# Mutations in a minibinder against a Neisseria phage associated protein

The target is a phage associated protein from Neisseria.

Target sequence: MATNKKPRKKYRPRRLLLSGYGDRAVEFAAKAASNEPLGAADIAAITRPMVRFIVKLKAGEAEHTDFYSSCAAHYLYAGLLAVLKKTPIKADAETELKARLEFDILYEIAADKTPDLLGGMKMRAESRGRWLATGDELKHLDDTLENFRAVLGIASWQHYIQAFKETEPVLNAEIHKQNRIFYAKQKEAA

Starting binder sequence: MTLIEVLEQNPHSFLSIVMLREIGADNPELRERAKVILKKVAEENPEAREQVEEVLKEFEKLEQ

Computed backbone of the complex, before any changes:
């Protein structure tokens, strides 16, 4: 049987080439198993909740939803670090040791210090009726954002998808509870 | 884009809504896909309904 698998130079829109039913499921499965790196647009979308919160904090415009969207991104970052800590590193022994120490330090910050910082901000916002950050808190959030970008830059889709799946259940009960309380209060004020 | 494909396969609650908001805000060509997924999230997760409605209103304003 002759094969006809060679693509030609003739351009076609991707939708036409992938008109088969179920093509997206095949792409997802390939992505989920893939060592392919994340694209810049995907990294920007993944990190934007942190950017938005920082910008709105500096402008004095931060709101409840900005805070909790940023919390979700911080949980995802900690989850991604947990995945990367378990991943074999193919390098010489000295480089591997340095990388593991760095992931351990970043994870300790993301899983311990950052939640304490965010919890403190939440308590003050509840007391004061608005979201404010100290200079030290803003620096911590800026540093975390830069580290998250760097970690995403070395991660694969396999790492991200695993982190996403492990993070979502952790977020659901607590953040939905906080949002439900918030929206109920908005209805009462109306 | 490939992030939206992940979200199509896992229309879970809060994390998905956060990511779909950012995708739809910055990518008009993906906004209709993001809306479809958001509606599925709200349908399957009643506790997320109000958050989804706010994101959909935000998208409507961007289209005006």
């Amino acid at each position: 049987m002759a094969t006809n698998k060679k693509p030609r130079k003739k351009y076609r829109p991707r939708r036409l080439l992938l008109s088969g039913y179920g093509d997206r499921a095949v792409e997802f499965a390939a992505k989920a198993a893939s060592n392919e790196p994340l694209g810049a647009a995907d990294i920007a979308a993944i990190t934007r909740p942190m950017v938005r919160f920082i910008v709105k904090l500096k402008a004095g415009e931060a709101e409840h939803t900005d805070f909790y969207s940023s919390c979700a991104a911080h949980y995802l970052y900690a989850g991604l670090l947990a995945v990367l800590k378990k991943t074999p590193i193919k390098a010489d022994a000295e480089t591997e040791l340095k990388a593991r120490l760095e992931f351990d330090i970043l994870y300790e910050i993301a899983a311990d210090k950052t939640p304490d910082l965010l919890g403190g901000m939440k308590m003050r916002a509840e007391s004061r009726g608005r979201w404010l950050a100290t200079g030290d808190e803003l620096k911590h959030l800026d540093d975390t954002l830069e580290n998250f970008r760097a970690v995403l830059g070395i991660a694969s889709w396999q790492h991200y998808i695993q982190a996403f799946k492990e993070t979502e259940p952790v977020l659901n009960a607590e953040i939905h509870k906080q949002n439900r309380i918030f929206y109920a209060k908005q209805k009462e004020a109306a | 884009m490939t992030l939206i494909e992940v979200l199509e396969q896992n229309p879970h609650s809060f994390l998905s809504i956060v990511m779909l908001r950012e995708i739809g805000a910055d990518n008009p060509e993906l906004r209709e896909r993001a809306k479809v997924i958001l509606k599925k999230v709200a349908e399957e997760n009643p506790e997320a309904r109000e958050q989804v409605e706010e994101v959909l209103k935000e998208f409507e304003k961007l289209e005006q």

All structures and binding effects described here are predicted by computation, not measured in a laboratory.

## Trial 1: Glu54Ser

In terms of predicted binding, Glu54Ser is neither a gain nor a loss relative to the starting design, which remains the parent. In binder helix 4, Glu54 rests against target Tyr183. The serine cannot be placed reliably, but the tie suggests that the longer side chain contributes little.

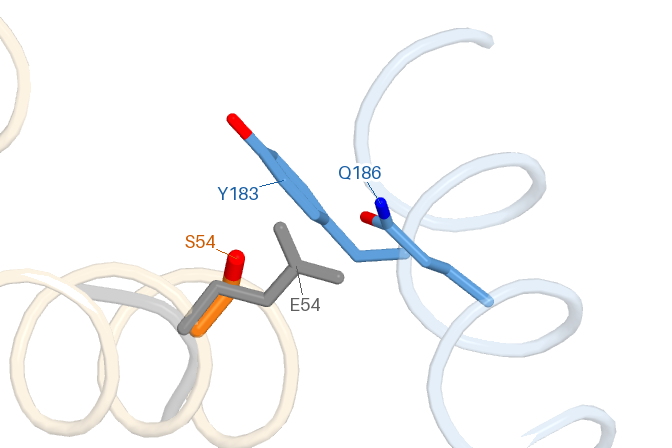
Glu54Ser beside target Tyr183 and Gln186, with the old side chain gray, the new one orange and target residues blue. The close-ups each come from a single predicted structure, whose polar contacts are dashed; only those that persist from model to model count as bonds in the text.

## Trial 2: Leu3Phe, Leu15Pro and Arg33Pro

Together, Leu3Phe, Leu15Pro and Arg33Pro merit a look because they impair predicted binding, and they are dropped. Binder Leu3 nestles among target Asp42, Ile46, Trp157 and Tyr160. Binder Leu15 meets target Phe164 and Leu171, with a backbone hydrogen bond to Glu168, while binder Arg33 has no stable partner. The variant's geometry is uncertain. Prolines may distort helices 2 and 3, or phenylalanine may crowd its site.

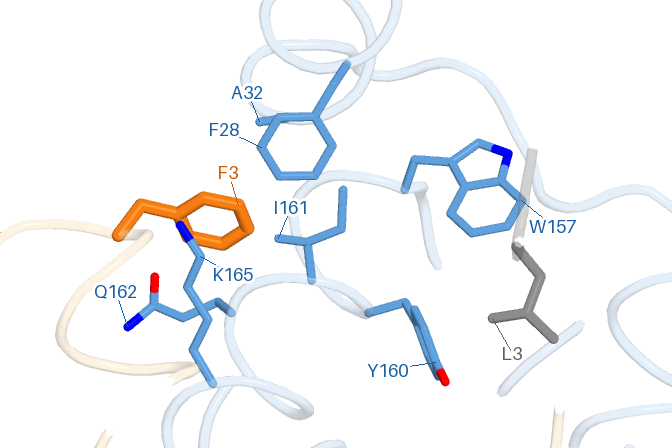
Leu3Phe, overlaid on the parent's pose, near target Trp157, Tyr160 and Ile161.

## Trial 3: Leu7Ala, Gln9Glu and Met19Arg

With Leu7Ala, Gln9Glu and Met19Arg, predicted binding suffers, so the parent stays. Binder Leu7 touches target Phe164, binder Met19 lies against target Ile46 and Pro49, and binder Gln9 makes no lasting contact. No dependable model of the variant emerges. Shrinking one hydrophobic side chain and replacing another with a charge could each be costly on this nonpolar surface.

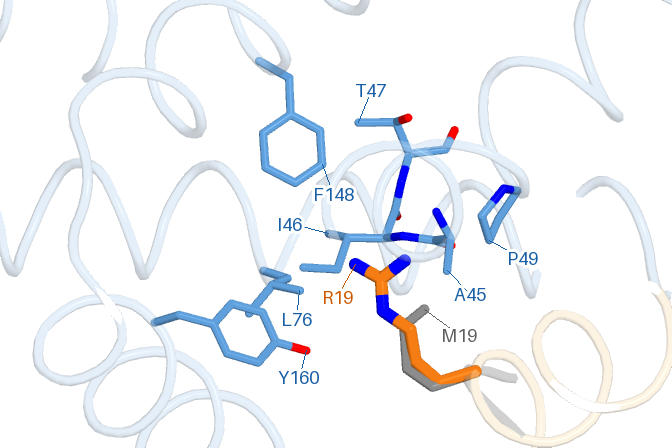
Met19Arg, overlaid on the parent's pose, near target Ile46, Pro49 and Leu76.

## Trial 4: Glu8Ser, Phe14Gln and Leu15Met

The variant with Glu8Ser, Phe14Gln and Leu15Met shows poorer predicted binding and is set aside. Binder Glu8 has no regular partner, but Phe14 and Leu15 begin helix 2 against target Tyr68, Ala72, Phe164, Leu171 and Ile175. The new contacts are unresolved. Exchanging an aromatic ring for a polar amide is a plausible cause, although methionine may also fit less well.

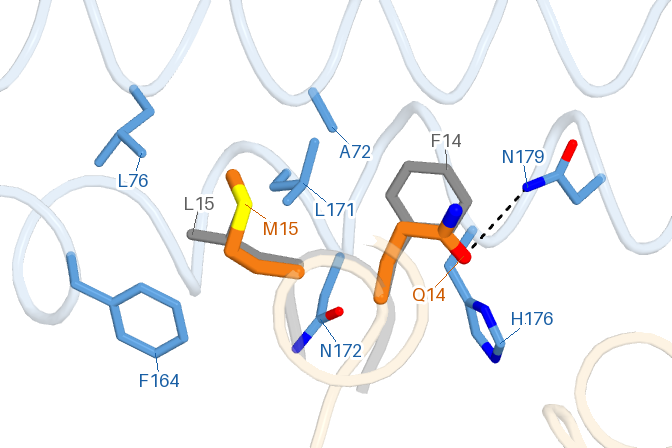
Phe14Gln and Leu15Met with target Ala72, Leu76, Phe164 and Leu171.

## Trial 5: Glu22Lys

In terms of modelled binding, Glu22Lys is a step backward and is not kept. From binder helix 2, Glu22 lies against target Arg48 and Pro49 and forms salt bridges with Arg48 and Arg52. The lysine's position is uncertain, but reversing the charge probably turns attraction to these arginines into repulsion.

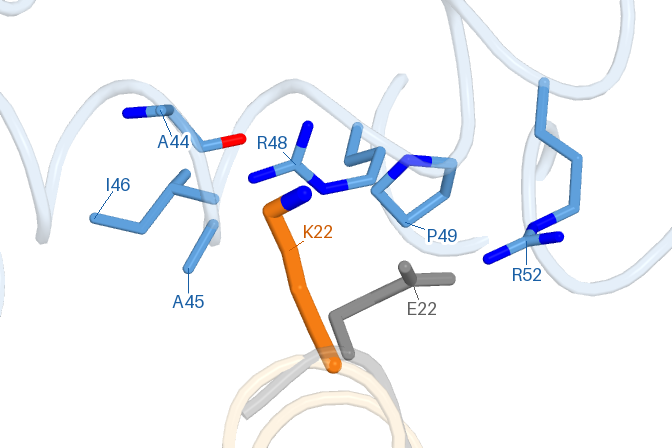
Glu22Lys, overlaid on the parent's pose, near target Arg48, Pro49 and Arg52.

## Trial 6: Asn10Tyr

Asn10Tyr is worth a look because it greatly improves predicted binding, and the variant becomes the parent. Asn10, in the loop after binder helix 1, only grazes target Phe164 and Lys165, whereas tyrosine settles against Lys165. Its broad ring probably covers the hydrocarbon portion of the lysine better than a short amide can. Elsewhere, binder Ser13 gains a hydrogen bond to target Glu168, and binder Met19 loses touch with target Pro49.

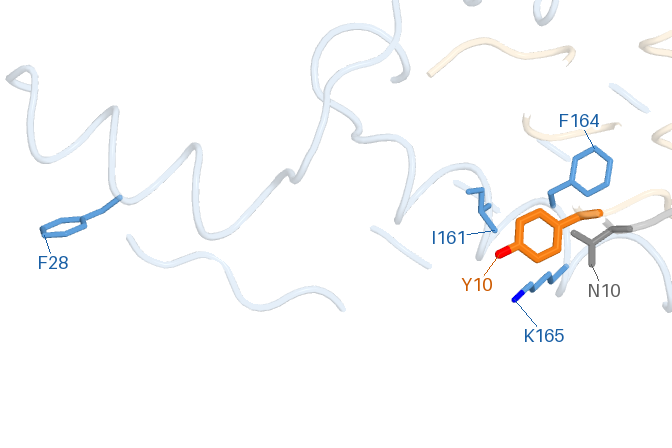
Asn10Tyr with target Phe28, Ile161, Phe164 and Lys165.

## Trial 7: Val18Asn

With Val18Asn, predicted binding suffers severely, and valine is retained. In binder helix 2, Val18 fits against target Pro49 and Ser69. Asparagine has no trustworthy modelled position. It is similar in size but polar, so it may have to shed water here without finding hydrogen bonds in return.

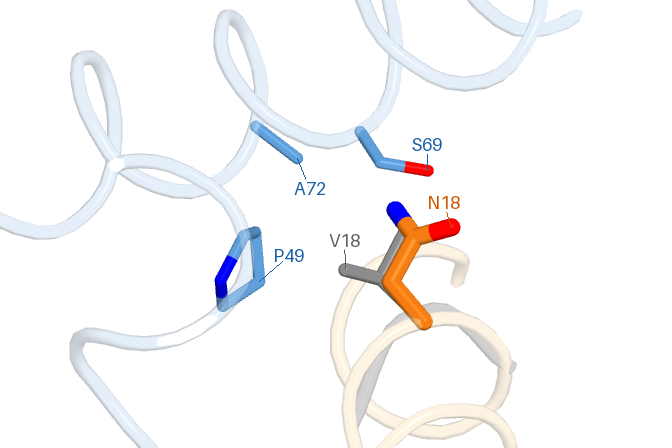
Val18Asn, overlaid on the parent's pose, near target Pro49, Ser69 and Ala72.

## Trial 8: His12Arg, Phe14Ser and Glu22Tyr

The variant with His12Arg, Phe14Ser and Glu22Tyr shows much poorer predicted binding and is discarded. In the parent, His12 hydrogen-bonds to target Glu168, and Phe14 sits among target Tyr68, Ala72, Leu171 and Ile175. Binder Glu22 pairs with target Arg52. The new arrangement is unclear, but serine cannot fill the space of a ring and tyrosine lacks glutamate's charge, so several losses may add up.

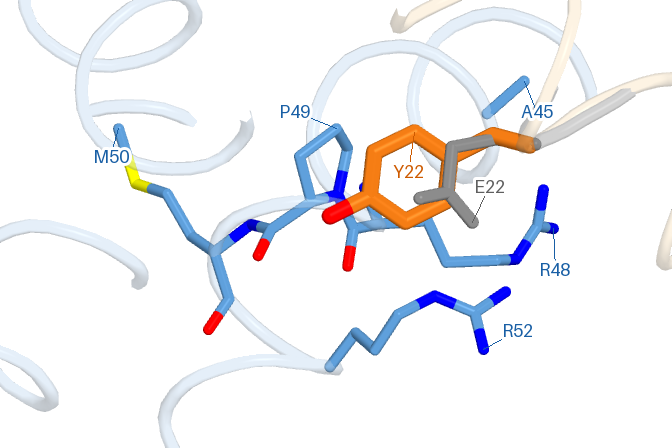
Glu22Tyr, overlaid on the parent's pose, near target Ala45, Arg48 and Arg52.

## Trial 9: Ala48Leu and Glu50Pro

In terms of predicted binding, Ala48Leu with Glu50Pro is a large improvement, and both helix 4 mutations are carried forward. Binder Ala48 scarcely reaches target His176, while leucine lies against it. Binder Pro50 keeps the glutamate's contact with target Tyr183 but gives up its salt bridge to Lys187. Added nonpolar contact and a stiffer backbone may both help.

Elsewhere, binder Met1 gains target Ile161, binder Glu22 gains target Ala45 and a salt bridge to Arg48, and binder Glu54 leaves target Tyr183.

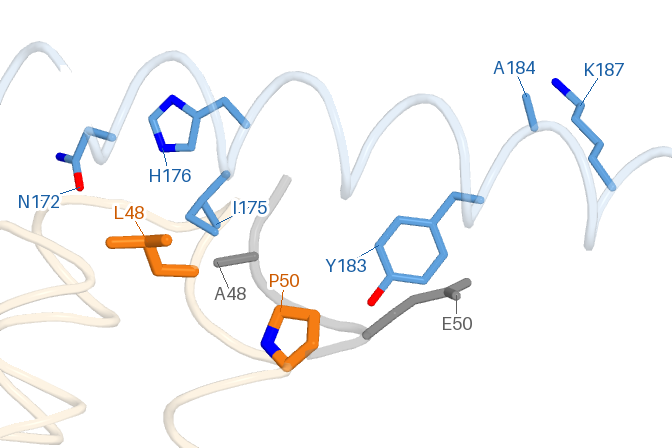
Ala48Leu and Glu50Pro with target His176, Tyr183 and Lys187.

## Trial 10: Phe14Tyr and Ser16Ala

Phe14Tyr with Ser16Ala deserves attention because it sharply impairs predicted binding, leaving the parent in place. Binder Tyr14 keeps the ring's contacts with target Ala72 and Ile175 but loses Tyr68 and Leu171. Binder Ser16 brushes target Phe164 and Glu168, and alanine only Phe164. Binder Met1 and Leu48 also lose contacts. Either the added hydroxyl or the removed one could unsettle helix 2, and this trial cannot separate them.

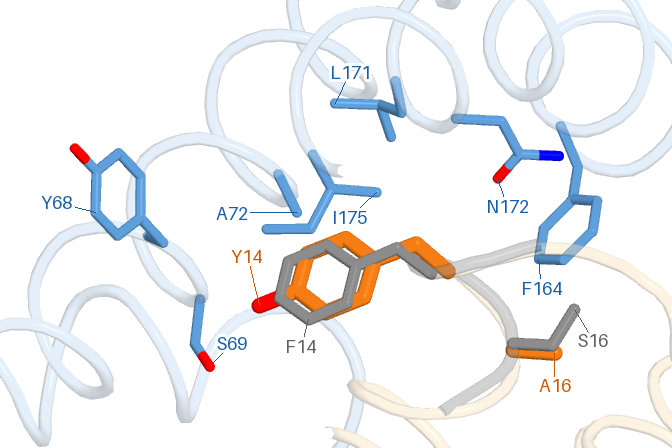
Phe14Tyr and Ser16Ala with target Tyr68, Ala72, Phe164 and Ile175.

## Trial 11: Thr2Ser, Phe14Tyr and Ile23Ala

With Thr2Ser, Phe14Tyr and Ile23Ala, predicted binding improves, and all three enter the parent. Binder Tyr14 keeps target Tyr68 and Ile175, gives up Ala72 and Leu171, and hydrogen-bonds to the backbone of Ser69. Binder Val18 now reaches target Ala72. Binder position 2 still only skims the target, and position 23 remains without a consistent partner.

The new hydrogen bond may explain the gain, though no mutation is tested alone. Since tyrosine can be accommodated, suspicion for the previous result shifts toward Ser16Ala.

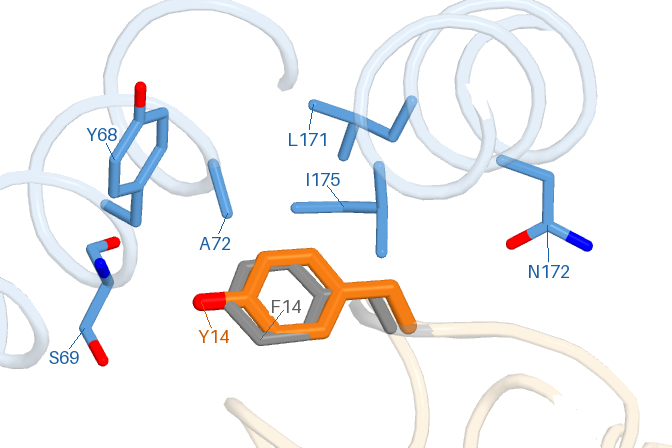
Phe14Tyr with target Tyr68, Ser69, Asn172 and Ile175.

## Trial 12: Glu5Tyr and Leu7Trp

The variant with Glu5Tyr and Leu7Trp shows far poorer predicted binding and is dropped. In binder helix 1, Tyr5 trades a salt bridge with target Lys31 for contact with Arg24 and Glu27. Binder Trp7 keeps target Phe164 and adds a hydrogen bond to Tyr160. Other contacts form too, but binder Met1 loses its hold on target Glu36 and Trp157. The lost charge pair, or displacement by two bulky rings, may outweigh the additions.

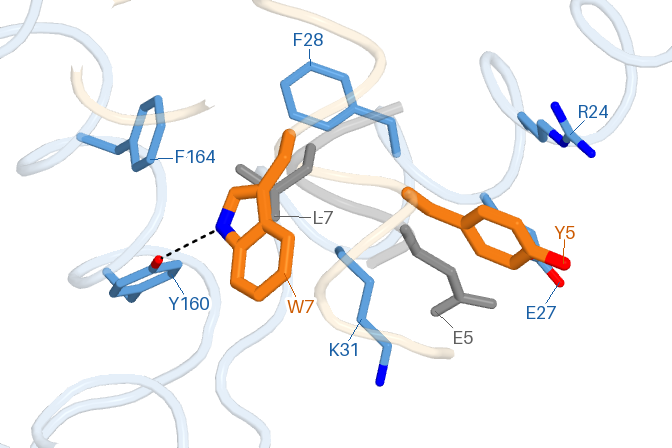
Glu5Tyr and Leu7Trp with target Arg24, Glu27, Lys31, Tyr160 and Phe164.

## Trial 13: Gln9Trp, Tyr10Leu and Met19Phe

In terms of computed binding, Gln9Trp, Tyr10Leu and Met19Phe together bring neither gain nor loss, so the parent stands. Binder Trp9 extends beyond target Phe28 to Tyr21, Arg24 and Ala25. Binder Leu10 keeps the tyrosine's current partners, target Phe28, Ile161, Phe164 and Lys165. Binder Phe19 adds target Leu76 and Phe164 to Ile46, while binder Met1 changes partners. The broader contacts do not explain the tie.

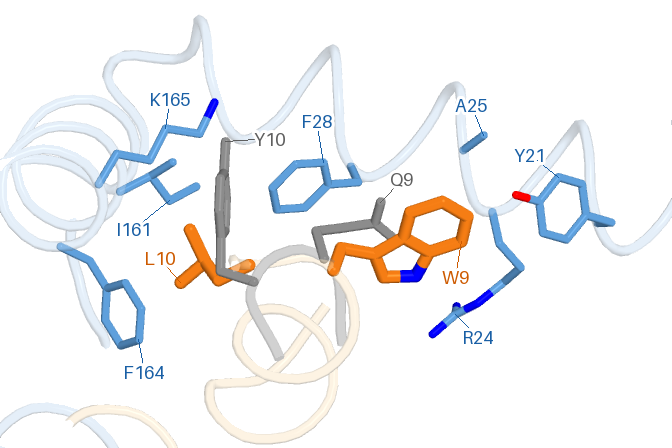
Gln9Trp and Tyr10Leu with target Tyr21, Phe28, Ile161 and Lys165.

## Trial 14: Glu8Lys and Arg33Gln

Glu8Lys with Arg33Gln is worth a look because it leaves predicted binding about where it was, and the pair is not adopted. These positions, in binder helices 1 and 3, make no persistent target contact before or after, which probably explains why their charges can change.

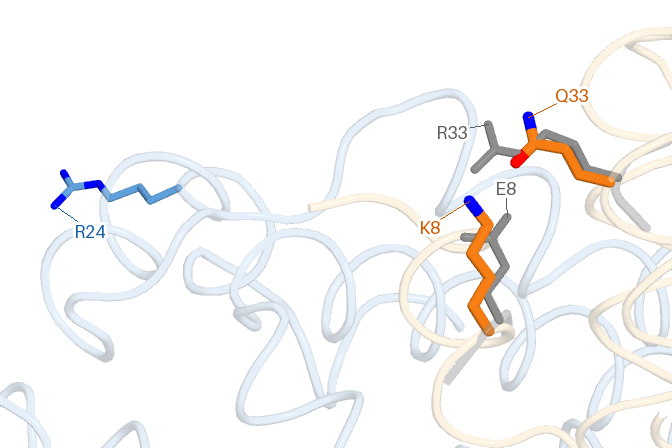
Glu8Lys and Arg33Gln with target Arg24.

## Trial 15: Ser13Lys

With Ser13Lys, predicted binding suffers greatly, and serine stays. In the loop before binder helix 2, Ser13 hydrogen-bonds to target Glu168. Lysine lies along target Glu168 and Asn172 but bonds to the glutamate only through the backbone, forming no salt bridge. Binder Met1 and Leu3 also lose contacts with target Glu36 and Asp42, respectively. A small, well-placed hydroxyl seems to suit this site better than a long side chain of complementary charge.

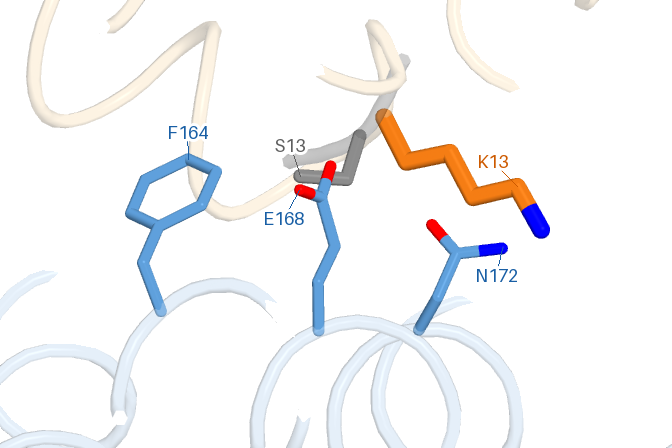
Ser13Lys with target Phe164, Glu168 and Asn172.

## The resulting design

The best design comes from trial 11 and carries Thr2Ser, Asn10Tyr, Phe14Tyr, Ile23Ala, Ala48Leu and Glu50Pro. It is predicted to bind far better than the starting design, with a confidently modelled interface.

Final binder sequence: MSLIEVLEQYPHSYLSIVMLREAGADNPELRERAKVILKKVAEENPELRPQVEEVLKEFEKLEQ

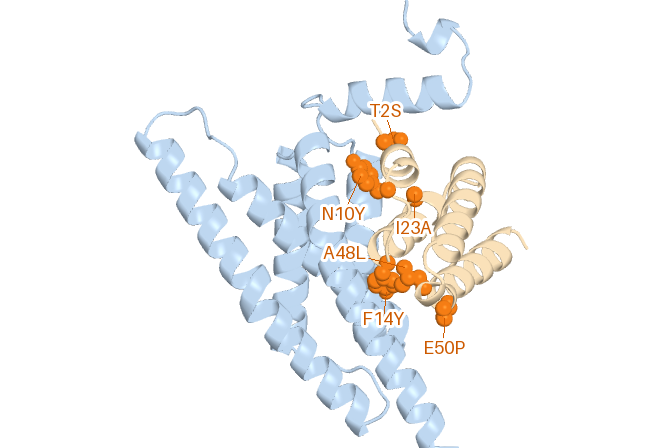
The whole final complex, with the target pale blue, the binder pale orange and side chains that differ from the start as orange spheres.

## What the target wants from a binder

The predictions favor a largely hydrophobic face on binder helix 2: an aromatic ring at position 14 against target Tyr68 and Ile175, leucine at 15 against target Phe164 and Leu171, and nonpolar side chains at 18 and 19 by target Pro49 and Ile46. Binder Leu3 and Leu7 extend this face. Position 10 favors tyrosine over asparagine, and leucine may also serve. In helix 4, binder Leu48 and Pro50 are favored as a pair.

The preferred polar contacts are specific: an acid at binder position 22 for target Arg48 and Arg52, and serine at 13 for target Glu168. Less certainly, the predictions support binder Ser16, which also hydrogen-bonds to that glutamate in the final design, and binder Glu5 opposite target Lys31.

They disfavor lysine at binder positions 13 and 22 and asparagine at 18. Combined mutations also caution against losing the ring at 14, placing proline at 15 or arginine at 19, and adding bulky rings at 5 and 7, even when those rings make new contacts.